# What Does This Bacterial Regulator Ask of a Binder?

Our target is a bacterial transcriptional regulator, a protein that helps control gene expression; the chain used here may be only one domain of it. The binder is a minibinder of 82 residues. Both the complexes and the outcomes below are predictions computed from models of target and binder, not measurements.

Target sequence: MHDRSEAIHRLKIVEGHIRGIQKMLEEDAYCIDVIRQIQAVQSSLNKVSTLLLEQHLNSCVITAVQGEDPKERERVLKEISDVFEAATRV

Starting design: RRRRRRRRRRREFVEELRLIAIENAVRQATEMFQLAVRLYFIFMSSPKASPSLKRRVERMLRRNYRRLLRVVRERRRLRRRR

The predicted pose of the binder on its target:
Amino acid sequence: MHDRSEAIHRLKIVEGHIRGIQKMLEEDAYCIDVIRQIQAVQSSLNKVSTLLLEQHLNSCVITAVQGEDPKERERVLKEISDVFEAATRV
Amino acid sequence: RRRRRRRRRRREFVEELRLIAIENAVRQATEMFQLAVRLYFIFMSSPKASPSLKRRVERMLRRNYRRLLRVVRERRRLRRRR
């Protein structure tokens, strides 16, 4: 649907970061230091989710506003509301 | 050269992790609120959006604002160490 190259790039960076965490564990790193790195990965994944949500909302909102079907507009708004609810959970 | 206060260092790390988590939550809530504002203006500027649809979008904007305020208040509380 949309250009997903940025999301894929960000996920490749996360993949490398996770491998670094695995290496830290293999080298017996202090657990709090490992947890700090896990939190950085979580933040990076949240950014990927936000990017995908923004792209989806931009596409769905524009289509719904420009469309002729009032029922589809209401359906899309409900979907948007549900997605916002899910995305703001921490 | 490293401090030998393992018990105090452990408490300090837990507090640091909490601060990092709340900073991330504020950043995410800010991004979500910014998206909700953009959605709000798109729908409010559209002649095809019904009054009920506009009210729904306004409620969604208010909900996201309240969530942002909640995490910002929590960040303030954690920074002040109440």
């Amino acid at each position: 649907m949309h250009d997903r190259s940025e999301a894929i790039h960000r996920l490749k960076i996360v993949e490398g970061h996770i491998r670094g965490i695995q290496k830290m564990l293999e080298e017996d790193a202090y657990c709090i230091d490992v947890i700090r790195q896990i939190q950085a990965v979580q933040s990076s994944l949240n950014k990927v989710s936000t990017l995908l949500l923004e792209q989806h909302l931009n596409s769905c909102v524009i289509t719904a506003v420009q469309g002729e079907d009032p029922k589809e507009r209401e359906r899309v708004l409900k979907e948007i509301s549900d997605v916002f609810e899910a995305a703001t959970r921490v | 050269r490293r401090r030998r206060r393992r018990r105090r260092r452990r408490r300090e790390f837990v507090e640091e992790l909490r601060l990092i988590a709340i900073e991330n939550a504020v950043r995410q809530a800010t991004e979500m609120f910014q998206l909700a504002v953009r959605l709000y203006f798109i729908f409010m500027s559209s002649p095809k959006a019904s009054p009920s649809l506009k009210r729904r979008v306004e409620r969604m904007l208010r909900r996201n604002y309240r969530r942002l305020l909640r995490v910002v208040r929590e960040r303030r509380r954690l920074r002040r160490r109440r």

Where does the binder sit? In the model, it lies mostly against target helices. One stretch of the site is greasy, with the target's Leu53, Val61, Val65, Leu77 and Phe84. Around it are charged target residues: Arg36, Lys47, Glu54 and Glu74. The binder's helix 1 runs along much of this surface, while its helix 2 covers the part near the target's Leu77 and Phe84.

The starting design is our first reference. Each design changes the current reference, and replaces it only if it ranks higher. So, for each mutation, what would you expect?

## A36K

Ala36 is a small residue on the binder's helix 1, resting against the target's Phe84. What happens if it becomes a long, charged Lys?

Prediction: the design ranks far lower, and the reference stays. The small contact with Phe84 gives way to a complex that the model cannot place with confidence, so no new contacts can be read. A likely reason is that Lys brings bulk and charge to a spot where a small, nonpolar side chain fits against an aromatic ring.

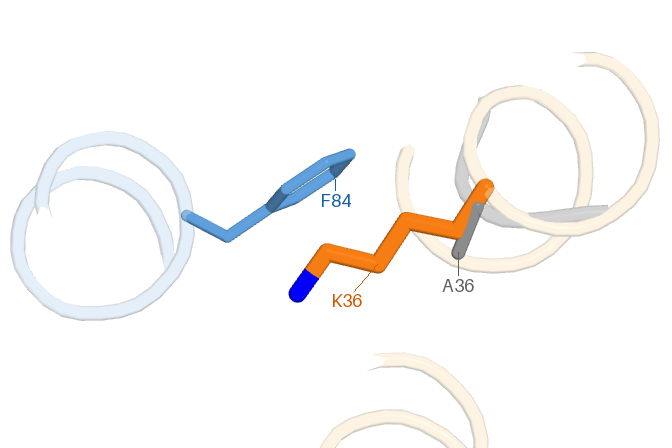
A36K laid onto the earlier design's pose, with the old side chain in gray, the new one in orange and the target's Phe84 in blue. Only one of the repeated predictions is pictured each time, with dashes for its possible hydrogen bonds; the text counts only contacts that most of the models share.

## F43K/R67M

Now two mutations at once. Phe43, on helix 1, packs against the target's Val61 and Val65. Arg67, on helix 2, contacts the target's Thr88 and hydrogen-bonds to it. Can the binder trade an aromatic for a charge, and a charge for a thioether?

Prediction: this ranks far lower, so the reference is kept. Neither new side chain has a reliably modelled position. Lys43 probably suits the two valines poorly, because it puts charge beside greasy side chains, but the pair alone cannot tell us how much Met67 contributes.

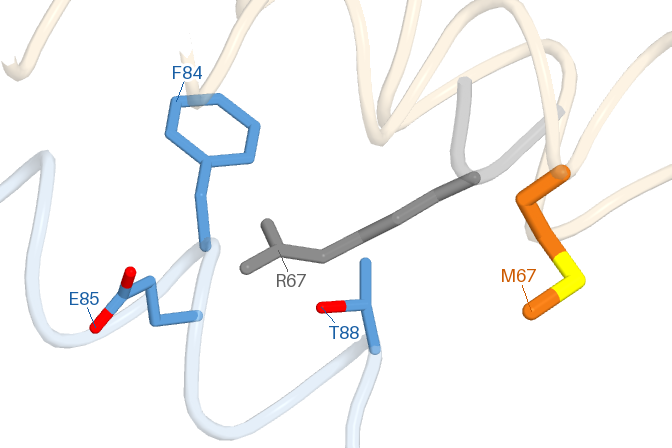
R67M beside the target's Phe84, Glu85 and Thr88.

## I20H/M32Q

Two helix 1 residues turn more polar. Ile20 lies on the target's Arg36 and Gln39; Met32 lies among the target's Thr50, Leu53 and Thr88. Would polar side chains serve as well?

Prediction: the design ranks lower, and we return to the reference. His20 keeps Gln39 and gains a hydrogen bond to it, but loses Arg36. Gln32 gives up all three of Met32's contacts and touches Phe84 instead. The loss of greasy packing at 32 may outweigh the new hydrogen bond at 20, though the two mutations are not separated.

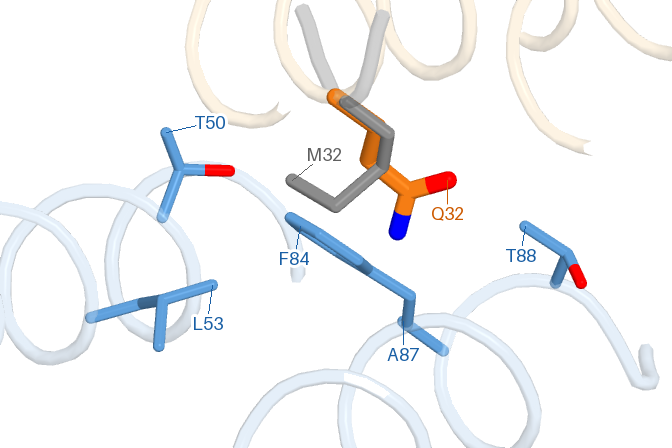
M32Q, with the target's Thr50, Leu53, Phe84, Ala87 and Thr88.

## F43K

Here is Phe43 again, facing the target's Val61 and Val65, this time with Arg67 left alone. Does Lys43 fare differently by itself?

Prediction: it still ranks far lower, and the reference does not change. The single mutation is enough to leave the complex without a trustworthy placement. This supports the inference that a charged side chain is a poor substitute for an aromatic one against these valines.

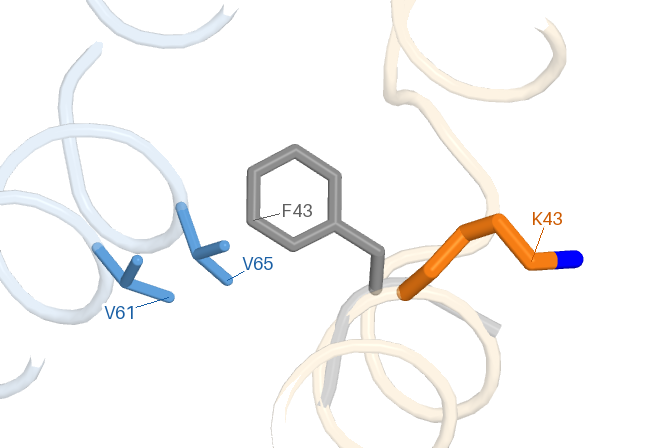
F43K laid onto the earlier design's pose, with the target's Val61 and Val65.

## E16K/L35R

Glu16 forms a salt bridge with the target's Arg36. Leu35, further along helix 1, packs on the target's Leu53, Glu54 and Phe84. What if both become positively charged?

Prediction: the design ranks far lower and is set aside. No dependable interface remains to inspect. Lys16 would bring like charge toward Arg36, and Arg35 would bring charge to a largely greasy pocket; either could plausibly hurt, and this design cannot say which matters more.

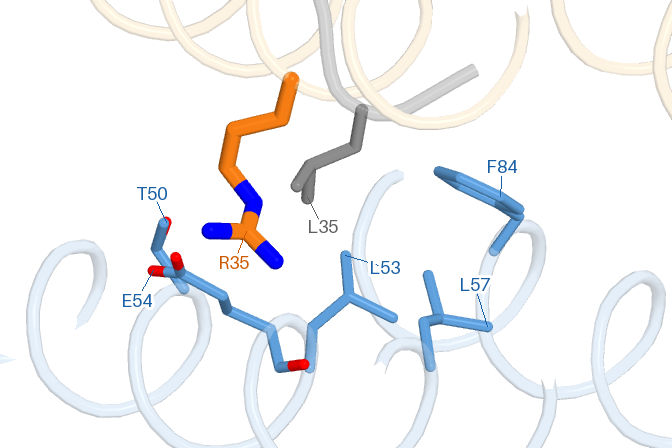
L35R, with the target's Thr50, Leu53, Glu54, Leu57 and Phe84.

## E16L/L17M

Glu16 pairs with the target's Arg36. Its neighbor Leu17 packs on the target's Ile32, Ile35 and Arg36, while its backbone hydrogen-bonds to Gln39. Can two uncharged, greasy side chains do this work?

Prediction: the modelled interface deteriorates and the design ranks lower, leaving the reference in place. Leu16 makes only faint contact with Ile32 and Arg36, without the salt bridge. Met17 keeps Ile35 alone, and the backbone hydrogen bond disappears. Losing the charge pairing is a plausible cause, but the shared change leaves that unproven.

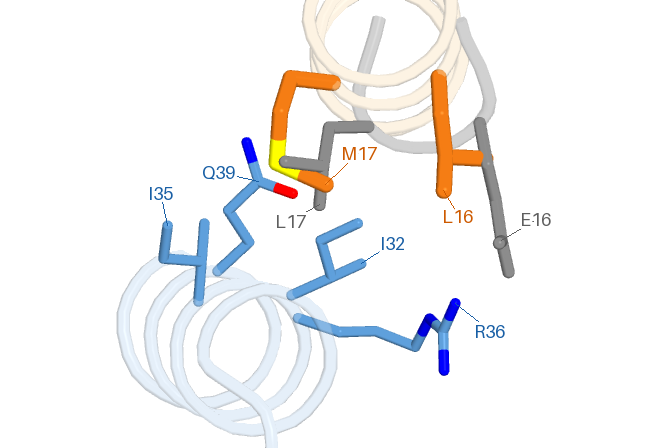
E16L and L17M, with the target's Ile32, Ile35, Arg36 and Gln39.

## I42M/F43E

Ile42 touches the target's Val61, and Phe43 touches both Val61 and Val65. Suppose the first becomes the more flexible Met and the second a negatively charged Glu. Does the sign of the charge rescue position 43?

Prediction: no; this ranks far lower, and the reference carries on. The model offers no reliable arrangement for either residue. Charge beside the target's valines again looks like the likelier problem, although Met42 may share the blame.

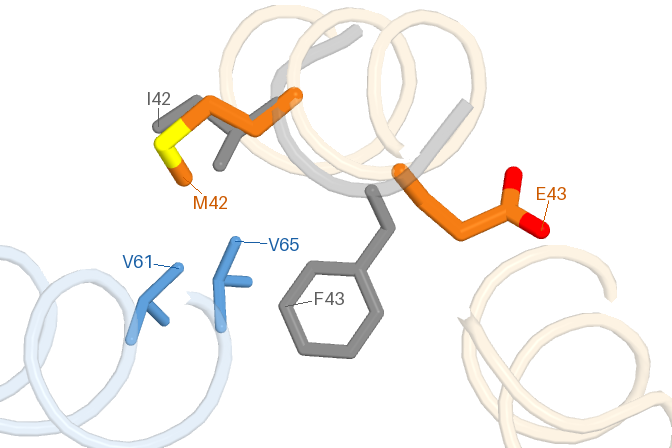
I42M and F43E laid onto the earlier design's pose, with the target's Val61 and Val65.

## R38F/S50A

Arg38 on helix 1 makes a salt bridge with the target's Glu54. Ser50, in the loop, makes only marginal contact with the target's Glu74. What if we swap the charge for an aromatic ring and trim the serine to Ala?

Prediction: the design ranks lower, so the reference holds. The new side chains cannot be placed with confidence. Phe38 cannot pair with Glu54's charge, which may contribute, but the contacts do not settle the cause.

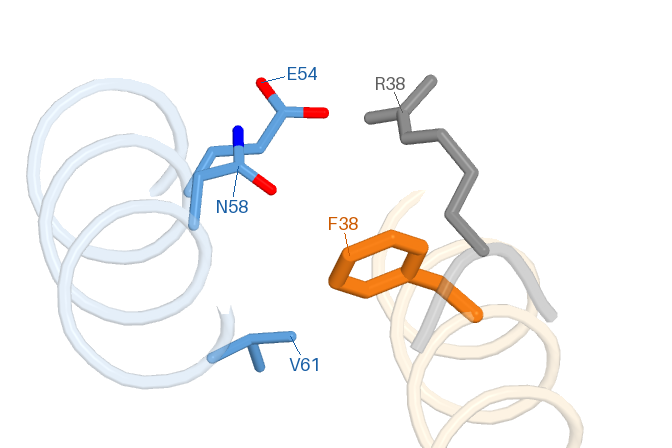
R38F, with the target's Glu54, Asn58 and Val61.

## E31Q/R38F

Phe38 returns with a different partner. Glu31 makes a salt bridge with the target's Lys47 and a hydrogen bond to Thr50. Is a neutral Gln close enough?

Prediction: it ranks far lower, and nothing is carried forward. The pose is again unreliable. Both mutations remove a charge that faces an opposite charge on the target, a reasonable explanation for the drop, but their separate effects remain unknown.

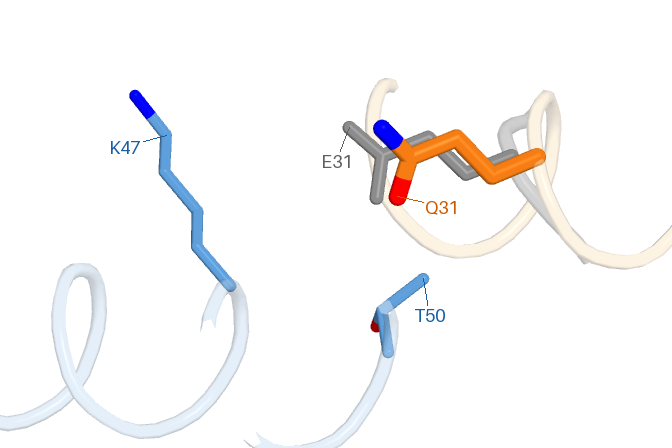
E31Q, with the target's Lys47 and Thr50.

## L35S

Leu35 gets a test of its own. It fills space against the target's Leu53, Glu54 and Phe84. What does a small, polar Ser do there?

Prediction: the design ranks far lower, and the reference survives. No confident complex is left. Since this is the only mutation, the drop belongs to it: Ser is probably too small and too polar to replace Leu's greasy packing.

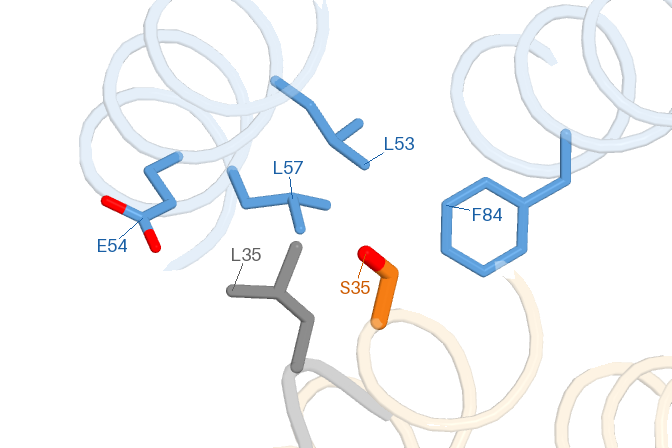
L35S, with the target's Leu53, Glu54, Leu57 and Phe84.

## Q28Y

Gln28 on helix 1 hydrogen-bonds to the backbone of the target's Ala87. Should we give up that bond for a large aromatic side chain?

Prediction: yes; this ranks higher and becomes the new reference. Tyr28 packs on the target's Asn46, Thr50 and Ala87, so one polar contact becomes a broader surface. Tyr's larger ring probably explains the gain. Elsewhere, Ile42 picks up Val65 while Phe43 lets go of Val61.

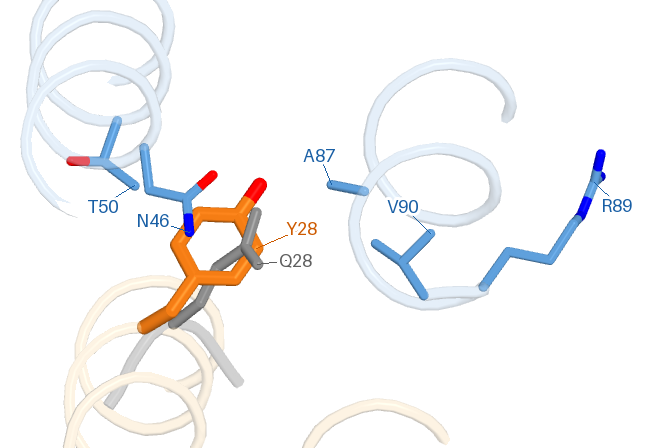
Q28Y, with the target's Asn46, Thr50, Ala87, Arg89 and Val90.

## L17E/F43L

In the new reference, Leu17 still packs on the target's Ile32, Ile35 and Arg36, and Phe43 now packs on Val65 and Leu77. Could Glu17 and a smaller, still greasy Leu43 stand in?

Prediction: the design ranks about level, so the reference is retained. Glu17 drops both isoleucines but keeps Arg36 and hydrogen-bonds to Gln39. Leu43 has only weak contact with Val65 and Leu77. Glu's attraction to Arg36 may offset some lost packing, though the pair hides the individual effects.

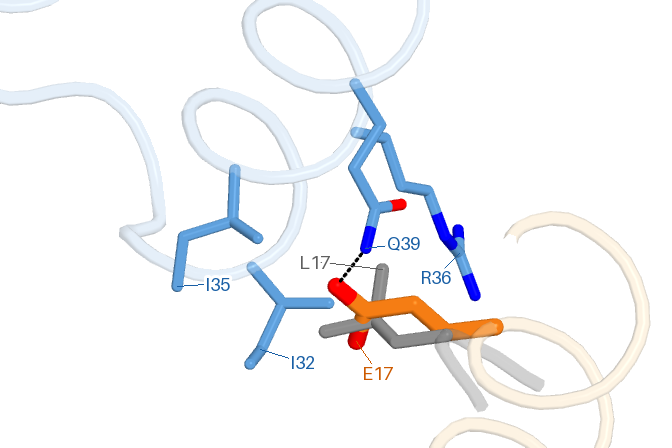
L17E, with the target's Ile32, Ile35, Arg36 and Gln39.

## A29H/M60I

Ala29 on helix 1 has no steady contact with the target. Met60 on helix 2 packs on the target's Ser81 and Phe84. Can His use the empty spot, and can branched Ile replace Met?

Prediction: the modelled interface improves, and this design, ranking higher, is the new reference. His29 reaches Thr88 and hydrogen-bonds to the backbone of Val90. Ile60 keeps both of Met60's contacts. The added contacts at 29 are a sensible explanation, but the two mutations are not tested apart.

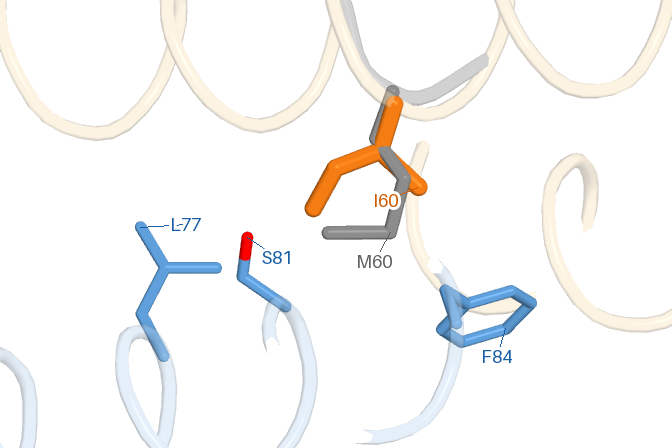
M60I, with the target's Leu77, Ser81 and Phe84.

## I20T/L53Q

Ile20 packs on the target's Arg36 and Gln39. Leu53 on helix 2 packs on Glu74 and Leu77. What happens when both greasy residues become polar but uncharged?

Prediction: the design ranks higher and takes over as the reference. Thr20 keeps Gln39 and loses Arg36. Gln53 stays against Leu77 and gains a hydrogen bond to Glu74. That polar match at 53 may help, although no separate design confirms it.

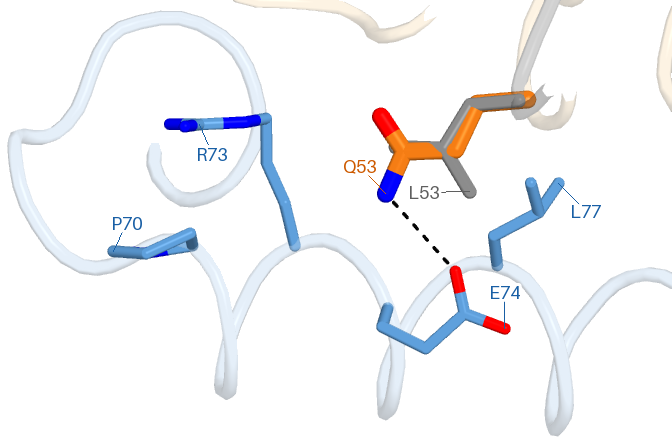
L53Q, with the target's Pro70, Arg73, Glu74 and Leu77.

## R38L/N64T

Arg38 now makes a salt bridge with the target's Glu54 and a hydrogen bond to Asn58. Asn64 on helix 2 only grazes Phe84 and Thr88. Can Leu38 and Thr64 make up for what is lost?

Prediction: they roughly break even, and the reference remains. Leu38 loses both polar contacts but packs on Leu57; Thr64 packs on Phe84 and Thr88. New greasy contact may balance the lost charge pairing.

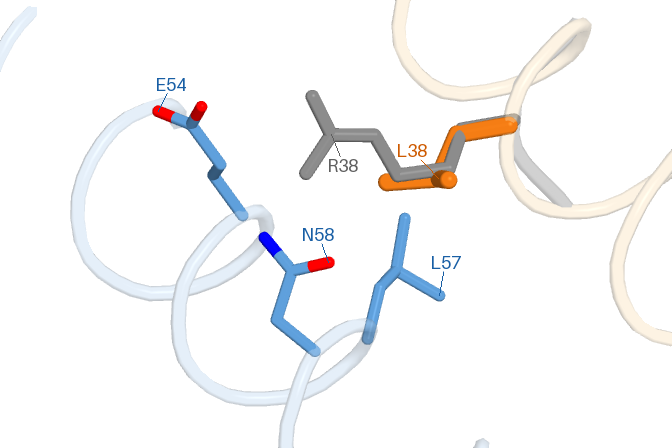
R38L, with the target's Glu54, Leu57 and Asn58.

## R10G/I42E

Arg10, near the start of helix 1, has slight contact with the target's Tyr30. Ile42 packs on Leu57, Ile62 and Val65. What if the first loses its side chain and the second gains a charge?

Prediction: the design ranks lower, and the reference is unchanged. Gly10 has no steady contact, while Glu42 keeps only Ile62. A charge among these greasy target residues is the likelier weakness, but Gly10 could also contribute.

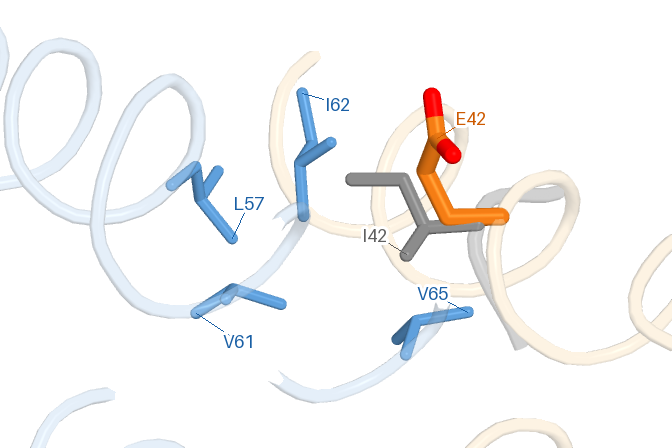
I42E, with the target's Leu57, Val61, Ile62 and Val65.

## The design that leads

The best design is therefore the one that adds I20T/L53Q to Q28Y and A29H/M60I. It ranks far higher than the starting design, and its modelled interface is confident.

Final design: RRRRRRRRRRREFVEELRLTAIENAVRYHTEMFQLAVRLYFIFMSSPKASPSQKRRVERILRRNYRRLLRVVRERRRLRRRR

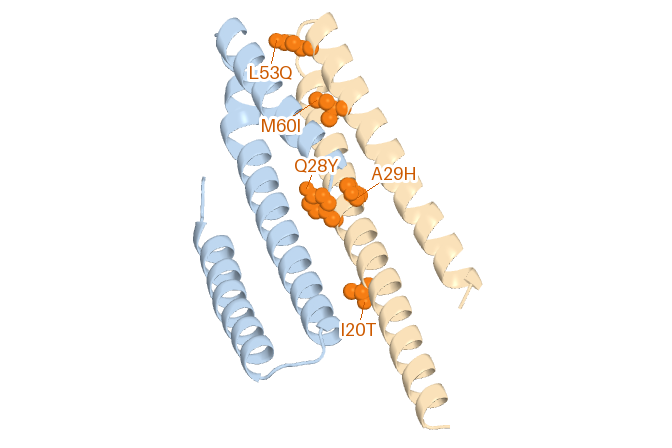
The whole final complex, with the target in pale blue, the binder in pale orange and the side chains that differ from the start as orange spheres.

## What does this target want?

The predictions favor a greasy core on the binder's helix 1. Leu35 belongs against the target's Leu53, Leu57 and Phe84; Ser alone and Arg in a pair both rank far lower. Ala36 should stay small and nonpolar beside Phe84, since Lys fails there by itself. Phe43 suits Val65 and Leu77: Lys is strongly disfavored, Glu looks poor in a pair, and Leu is tolerated in another. Ile42 also favors a greasy side chain, though its variants never stand alone.

Around that core, charge should match charge. Glu16 faces the target's Arg36, and Glu31 faces Lys47; keeping both is the cautious choice, as their replacements rank lower in pairs. Arg38 pairs with Glu54, but Leu can apparently substitute, while Phe appears in two weaker designs.

At position 28, the predictions favor a broad aromatic Tyr. His29 and Gln53 offer polar contacts to Val90's backbone and Glu74, with the caution that each arrives with a partner. Above all, avoid putting charge into the greasy center, or shrinking the side chains that fill it.